The target is a bacterial DUF433 domain-containing protein, or possibly one domain of it. Its binding site combines exposed loops, a patch rich in methionine and glutamate, and a C-terminal helical stretch of hydrophobic and basic side chains.

Target sequence: MNAEQTSIQQISTEYIAIDPDFCGGKPRIIGTIMPVATIAKMYLEMGESLEEIASEYNLSKAAVYAAMAYYYDHREEIDRHTAESAAFVEEMKRNSPPSPLESRLRAIRGE

The starting design is a 64-residue minibinder that docks mainly through helices 1 and 3: SEEIEELYEEYEQIYQVLQEAFPDKDDEAFEFIASLLSLNSSDPSVIAEILNSDILFLKEEMKK

Structure prediction before any mutation:
Amino acid sequence: MNAEQTSIQQISTEYIAIDPDFCGGKPRIIGTIMPVATIAKMYLEMGESLEEIASEYNLSKAAVYAAMAYYYDHREEIDRHTAESAAFVEEMKRNSPPSPLESRLRAIRGE
Amino acid sequence: SEEIEELYEEYEQIYQVLQEAFPDKDDEAFEFIASLLSLNSSDPSVIAEILNSDILFLKEEMKK
């Protein structure tokens, strides 16, 4: 941190990190593997409360709220990353043997 | 269904193991998790992408 603070201090969030060597630099809650995009999907698309998400994944409420604040400030970029992750996962699954998840789901469904 | 909820809980536990291994760069844990998921890679980025996708998919299936 080379910036010197003067009269008005802008405070960045301490909860969100980008590591270019992990998951292509997708933003995540610092110290965890939990992407901002995953928080946003559970909250906005699956209807889970932020408190439920925090409890389920042992995250502080502050971190989960910070993830949503970051999402709203970077929505287009994070939605693009979400599409890239989906494409990556589909390519990995296409080039791999059936996963244990797929086999167990077929058994549950009687397929 | 109860079977899908149990499967989700199993995958959430795998996720927590990866979470605990991640800061220490525990390559043996990454290899173990990759084996559990039948992945050709133990790269923690690959594992994390697959686990995140599987967890979200299972959450959707639980709502049916």

All structures and outcomes here come from computational prediction, not measurement.

Trial 1 makes Q16K and F22R. Binder Gln16 grazes target Glu56 and Tyr57, while the binder's loop residue Phe22 rests on target Phe22 and Ile33. The modelled interaction gets weaker. Lys16 gains a backbone hydrogen bond, but Arg22 finds no steady partner, suggesting that a charge serves this hydrophobic patch poorly.

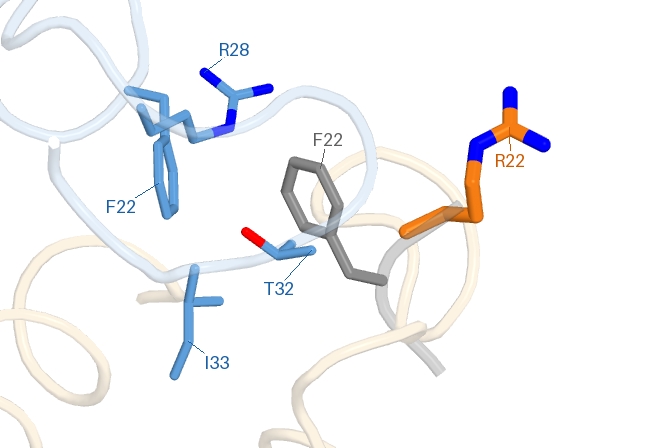
F22R beside target Phe22 and Ile33, with the old side chain gray, the new one orange and target residues blue. Throughout, dashed lines are the polar contacts of just the one model drawn; the text goes by what most predictions agree on, which may be fewer bonds.

Trial 2 pairs Y8N with E49M. Binder Tyr8 hydrogen-bonds to target Glu56 and Tyr57; Glu49, on helix 3, bonds to target Lys26 and Ser85. The variant ranks far lower, with no reliable pose. Methionine cannot make glutamate's salt bridge, though either edit could be responsible.

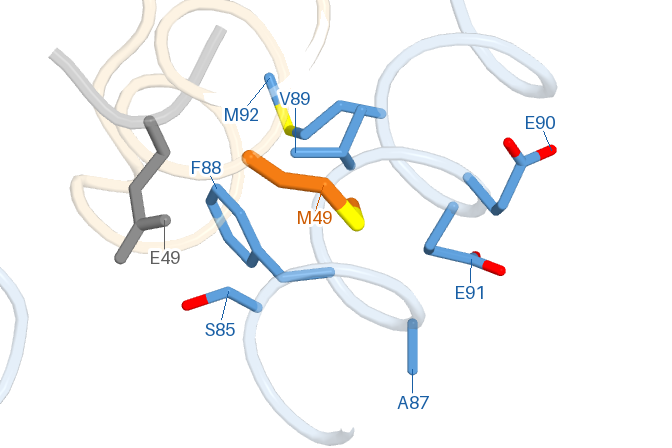
E49M overlaid on the working design's pose, near target Ser85 and Phe88.

Trial 3 combines E10L, A48R and L58I, at positions touching target Arg104, Phe22 and Leu101, respectively. The set is predicted to impair binding severely. Placement becomes uncertain, so crowding from an arginine in place of alanine is only one possible cause.

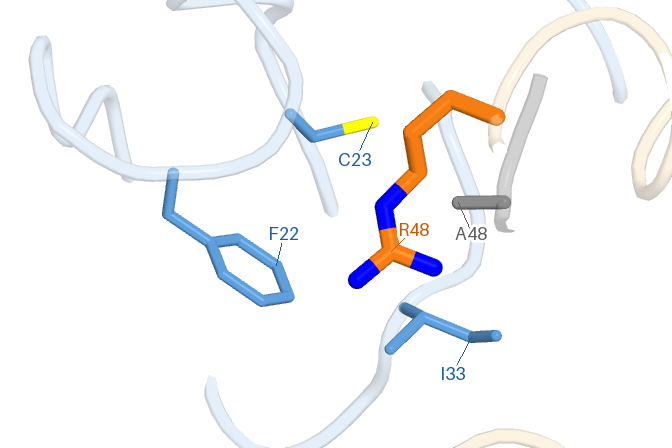
A48R with target Phe22, Cys23 and Ile33.

Trial 4 introduces F22Y and L37Y. Binder Phe22 lies on the target's loop patch, and Leu37 of helix 2 brushes target Pro100. The design ranks lower. Tyr22 keeps its packing and adds a hydrogen bond to target Asp19, so local contacts do not explain the decline, although helix 1 loses some packing.

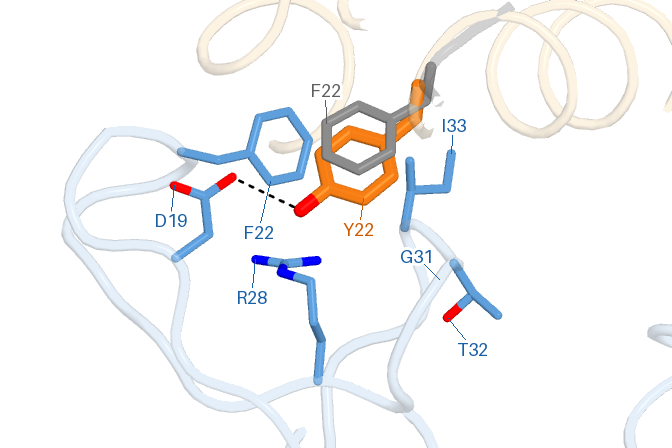
F22Y among target Asp19, Phe22, Arg28 and Ile33.

In trial 5, L37R changes that same leucine, and E60Q alters a glutamate lying against target Met46. The modelled interaction gets much weaker. Arg37 pairs with target Glu102 but sits near target Lys93, and binder Asp54 and Leu58 leave target Leu101. Repulsion and disturbed packing may outweigh the new salt bridge.

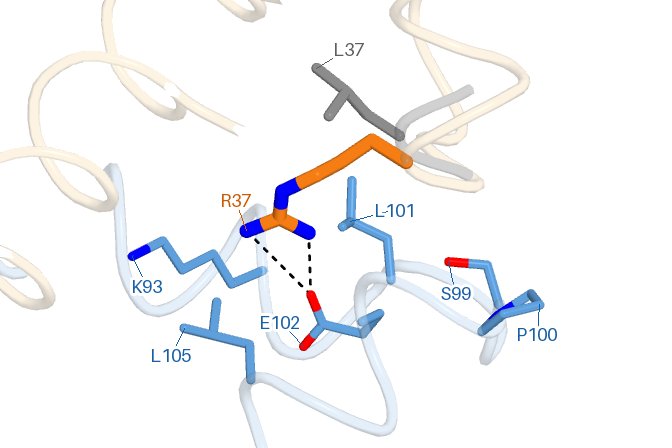
L37R near target Lys93, Leu101 and Glu102.

Trial 6 applies E10K and E61D to glutamates that form salt bridges with target Arg104 and Arg109. The pair is predicted to be damaging. Both bridges disappear: Lys10 faces a like charge, and Asp61 is probably too short to reach. Binder Glu6 picks up target Arg104, apparently without making up the loss.

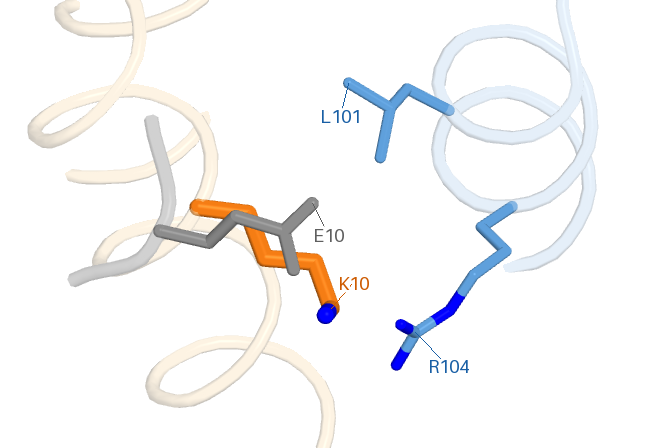
E10K beside target Leu101 and Arg104.

Trial 7 makes E10Y, Q16E and L37T, replacing the partner of target Arg104 and two residues at the interface's fringe. It ranks lower. Tyr10 leans on target Leu101 and Thr37 makes a backbone hydrogen bond with target Ser99, while Glu16 has no lasting contact. Added negative charge near target Glu56 may contribute.

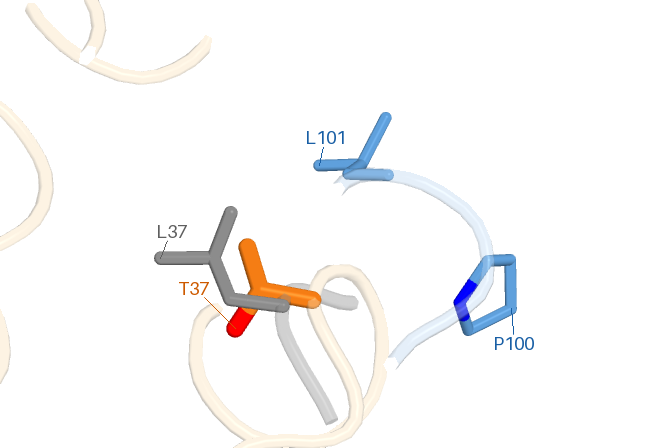
L37T with target Pro100 and Leu101.

Trial 8 brings E12L, F57Q and K63R. Binder Glu12 sits near the like-charged target Glu56, Phe57 touches target Leu105, and Lys63 contacts target Met46. The modelled interaction gets stronger, and all three edits enter the working design. Leu12 packs against target Glu56 and Tyr57, Gln57 meets target Leu101, and Arg63 stays on the methionine. Exchanging repulsion for packing at position 12 is a plausible reason, but no edit is isolated.

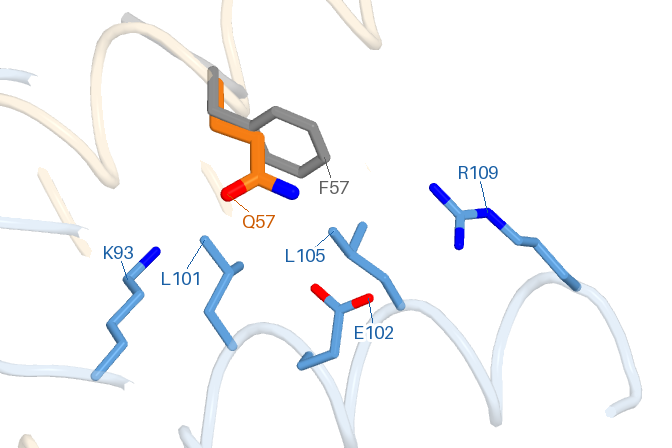
F57Q among target Leu101, Glu102 and Leu105.

Trial 9 tries L56A, L58F and R63K. Binder Leu56 nestles among target Thr38, Lys41 and Met46, Leu58 touches target Leu101, and Arg63 lies on target Met46. The variant ranks far lower and cannot be placed with confidence. Alanine may leave a cavity, while phenylalanine may crowd its neighbours.

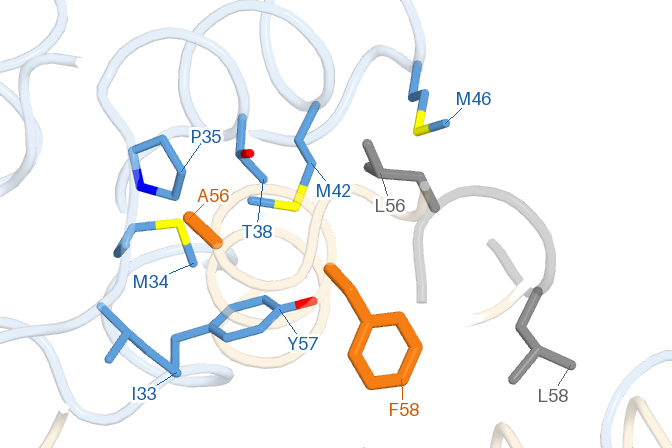
L56A and L58F overlaid on the working design's pose, with target Thr38, Met42 and Met46.

Trial 10 makes Y8W and N52H, where the tyrosine hydrogen-bonds to target Glu56 and Tyr57 and the asparagine to target Thr38. These edits are predicted to impair binding. Trp8 makes only glancing contact, and His52 reaches target Ile33, Met34 and Pro35. The larger rings may disturb nearby packing, since binder Leu12 and Leu56 both lose contacts.

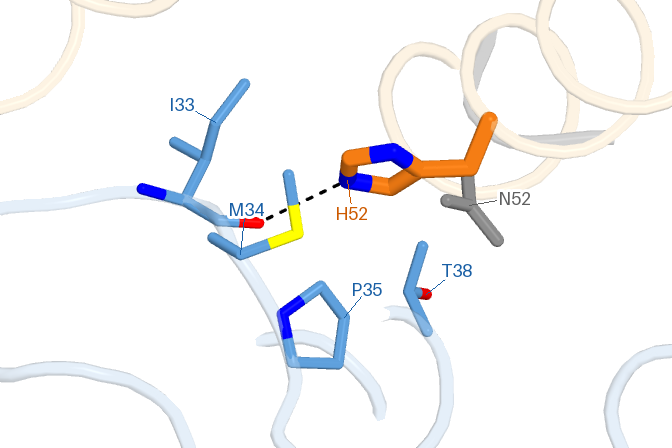
N52H beside target Ile33, Met34, Pro35 and Thr38.

Trial 11 joins N40I with K59Y. The binder's loop residue Asn40 bonds to the backbone of target Asn95; Lys59 lies across target Met42 and Met46 and pairs with target Glu48 and Glu56. The change is predicted to be very damaging, and no dependable pose emerges. Losing a positive charge between two glutamates is a likely contributor.

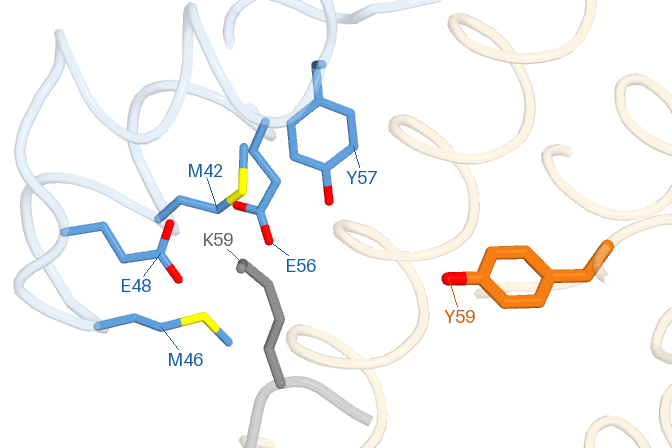
K59Y overlaid on the working design's pose, near target Met42, Glu48 and Glu56.

Trial 12 makes I50V and R63K. Binder Ile50 touches target Val89 and Met92, and Arg63 touches target Met46. Both edits are predicted to be tolerated, with essentially no change, and neither is kept. Val50 retains only the valine contact, while Lys63 packs on target Met46 and bonds to its backbone. Such conservative swaps probably preserve enough of the fit.

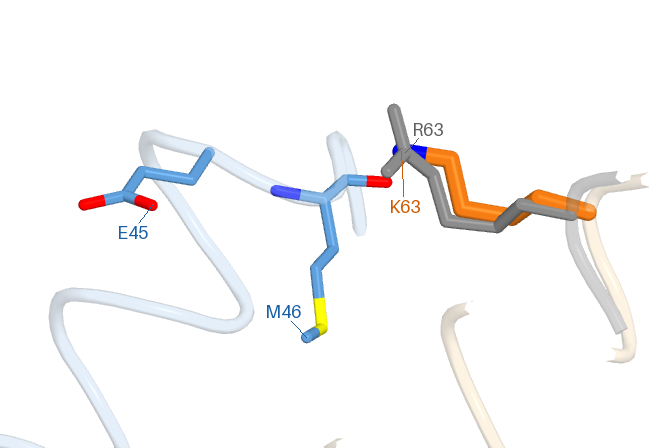
R63K with target Glu45 and Met46.

Trial 13 combines E3M, L7F and E49A. Binder Glu3 touches target Ile108, Leu7 touches target Leu101 and Arg104, and Glu49 bonds to target Lys26 and Ser85. The modelled interaction gets weaker. Met3 and Phe7 contact only the arginine, and Ala49 keeps just target Phe88. As in trial 2, losing the polar bonds at position 49 may matter.

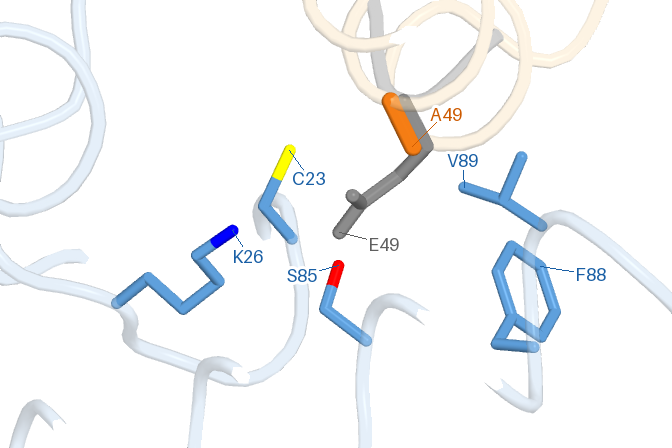
E49A among target Lys26, Ser85 and Phe88.

Trial 14 introduces S38V, D54I and L58Y. The loop serine rests on target Pro100, and the other two residues on target Leu101. This design ranks far lower. Without a trustworthy pose the cause is unclear, though extra bulk around the target leucine could interfere.

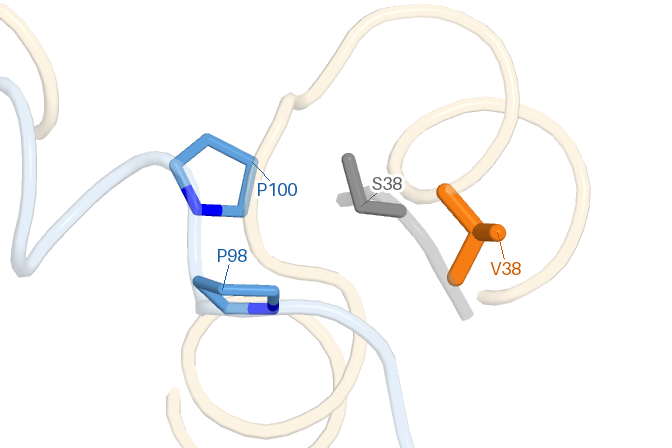
S38V overlaid on the working design's pose, beside target Pro98 and Pro100.

Trial 15 makes S1V, Y8V and E60Q. Binder Ser1 and Glu60 skim target Ile108 and Met46, while Tyr8 bonds to target Glu56 and Tyr57. The set is predicted to impair binding greatly. Neither valine holds a contact, and Gln60 packs on the methionine. Valine's low helix propensity may hurt at position 8, but E60Q also accompanies the steep drop in trial 5.

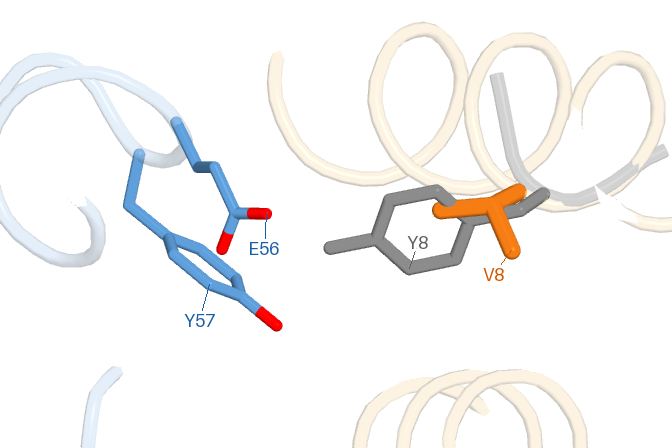
Y8V with target Glu56 and Tyr57.

Trial 16 groups E10H, Q19V and F22Y. Binder Glu10 pairs with target Arg104, Gln19 bonds to the backbone of target Gly31 and Ile33, and binder Phe22 covers the adjoining patch. The modelled interaction gets far weaker, leaving the pose unresolved. Valine cannot supply glutamine's side-chain hydrogen bonds, which may be part of the cost.

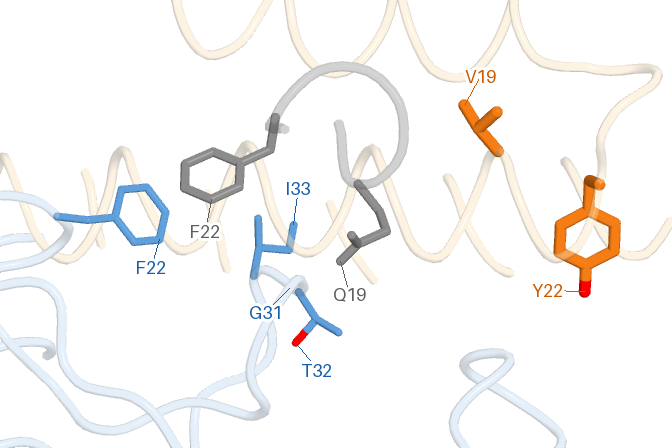
Q19V and F22Y overlaid on the working design's pose, near target Phe22, Gly31 and Ile33.

Trial 17 applies E10S and D54M to residues contacting target Arg104 and Leu101. It ranks about the same and is not carried forward. Both new side chains make only faint contact. Binder Glu6 takes over the salt bridge to the arginine, perhaps compensating when position 10 is small and neutral.

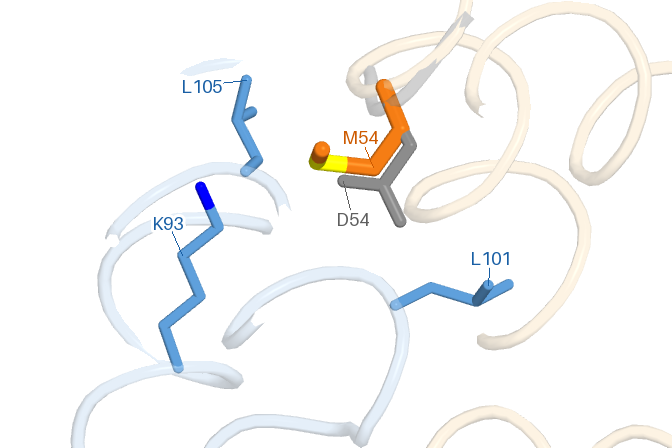
D54M near target Lys93, Leu101 and Leu105.

Trial 18 makes I4L and Y8L. Binder Ile4 lies against target Ile108, and Tyr8 hydrogen-bonds to target Glu56 and Tyr57. The pair is predicted to improve binding and is kept. Leu4 maintains its packing, while Leu8 only grazes the glutamate. Binder Gln16 and Ile55 now engage target Tyr57, and binder Asn52 bonds to the backbone of target Ile33. Leucine may suit helix 1 better than asparagine, tryptophan or valine at position 8. Still, similar contacts with target Tyr57 appear in trial 15, so they alone do not explain the gain, and neither edit is tested separately.

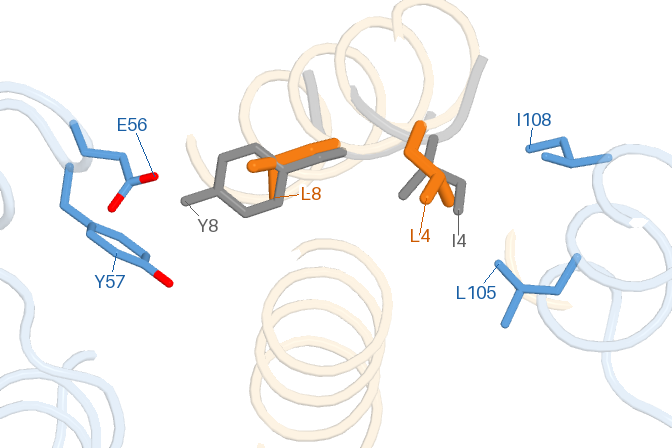
I4L and Y8L with target Glu56, Tyr57, Leu105 and Ile108.

The best design overall carries I4L, Y8L, E12L, F57Q and K63R, ranks higher than the start and has a confidently predicted interface: SEELEELLEEYLQIYQVLQEAFPDKDDEAFEFIASLLSLNSSDPSVIAEILNSDILQLKEEMRK

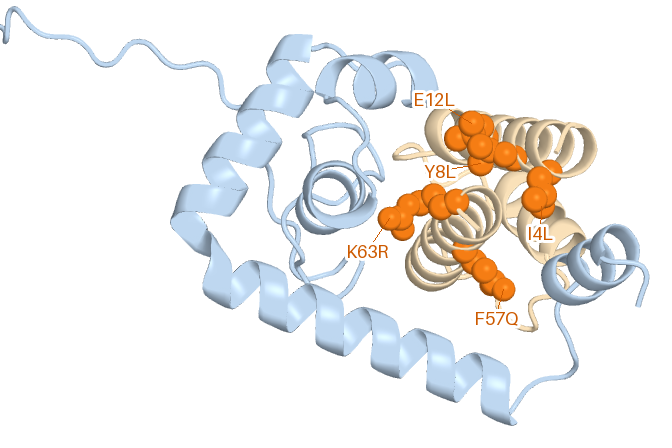
The final complex, with the target pale blue, the binder pale orange and side chains that differ from the start as orange spheres.

The predictions favor a helix 3 that mixes packing with matched charges, though every trial changes several residues, so individual preferences are inferred. They favor binder Glu49 facing target Lys26 and Ser85, Lys59 between target Glu48 and Glu56, Leu56 against the target's methionine patch, and Leu58 on target Leu101. Elsewhere on the binder, they favor leucines at 4, 8 and 12, Gln19 bonding to the target's loop backbone, and Phe22 over target Phe22 and Ile33. Binder positions 50 and 63 accept conservative swaps, and serine at 10 is tolerated together with methionine at 54. The predictions argue against removing the charges at 49 or 59, shrinking 56, putting aromatic rings at 58, changing 22 to arginine or tyrosine, and placing like charges beside target Glu56, Lys93 or Arg104.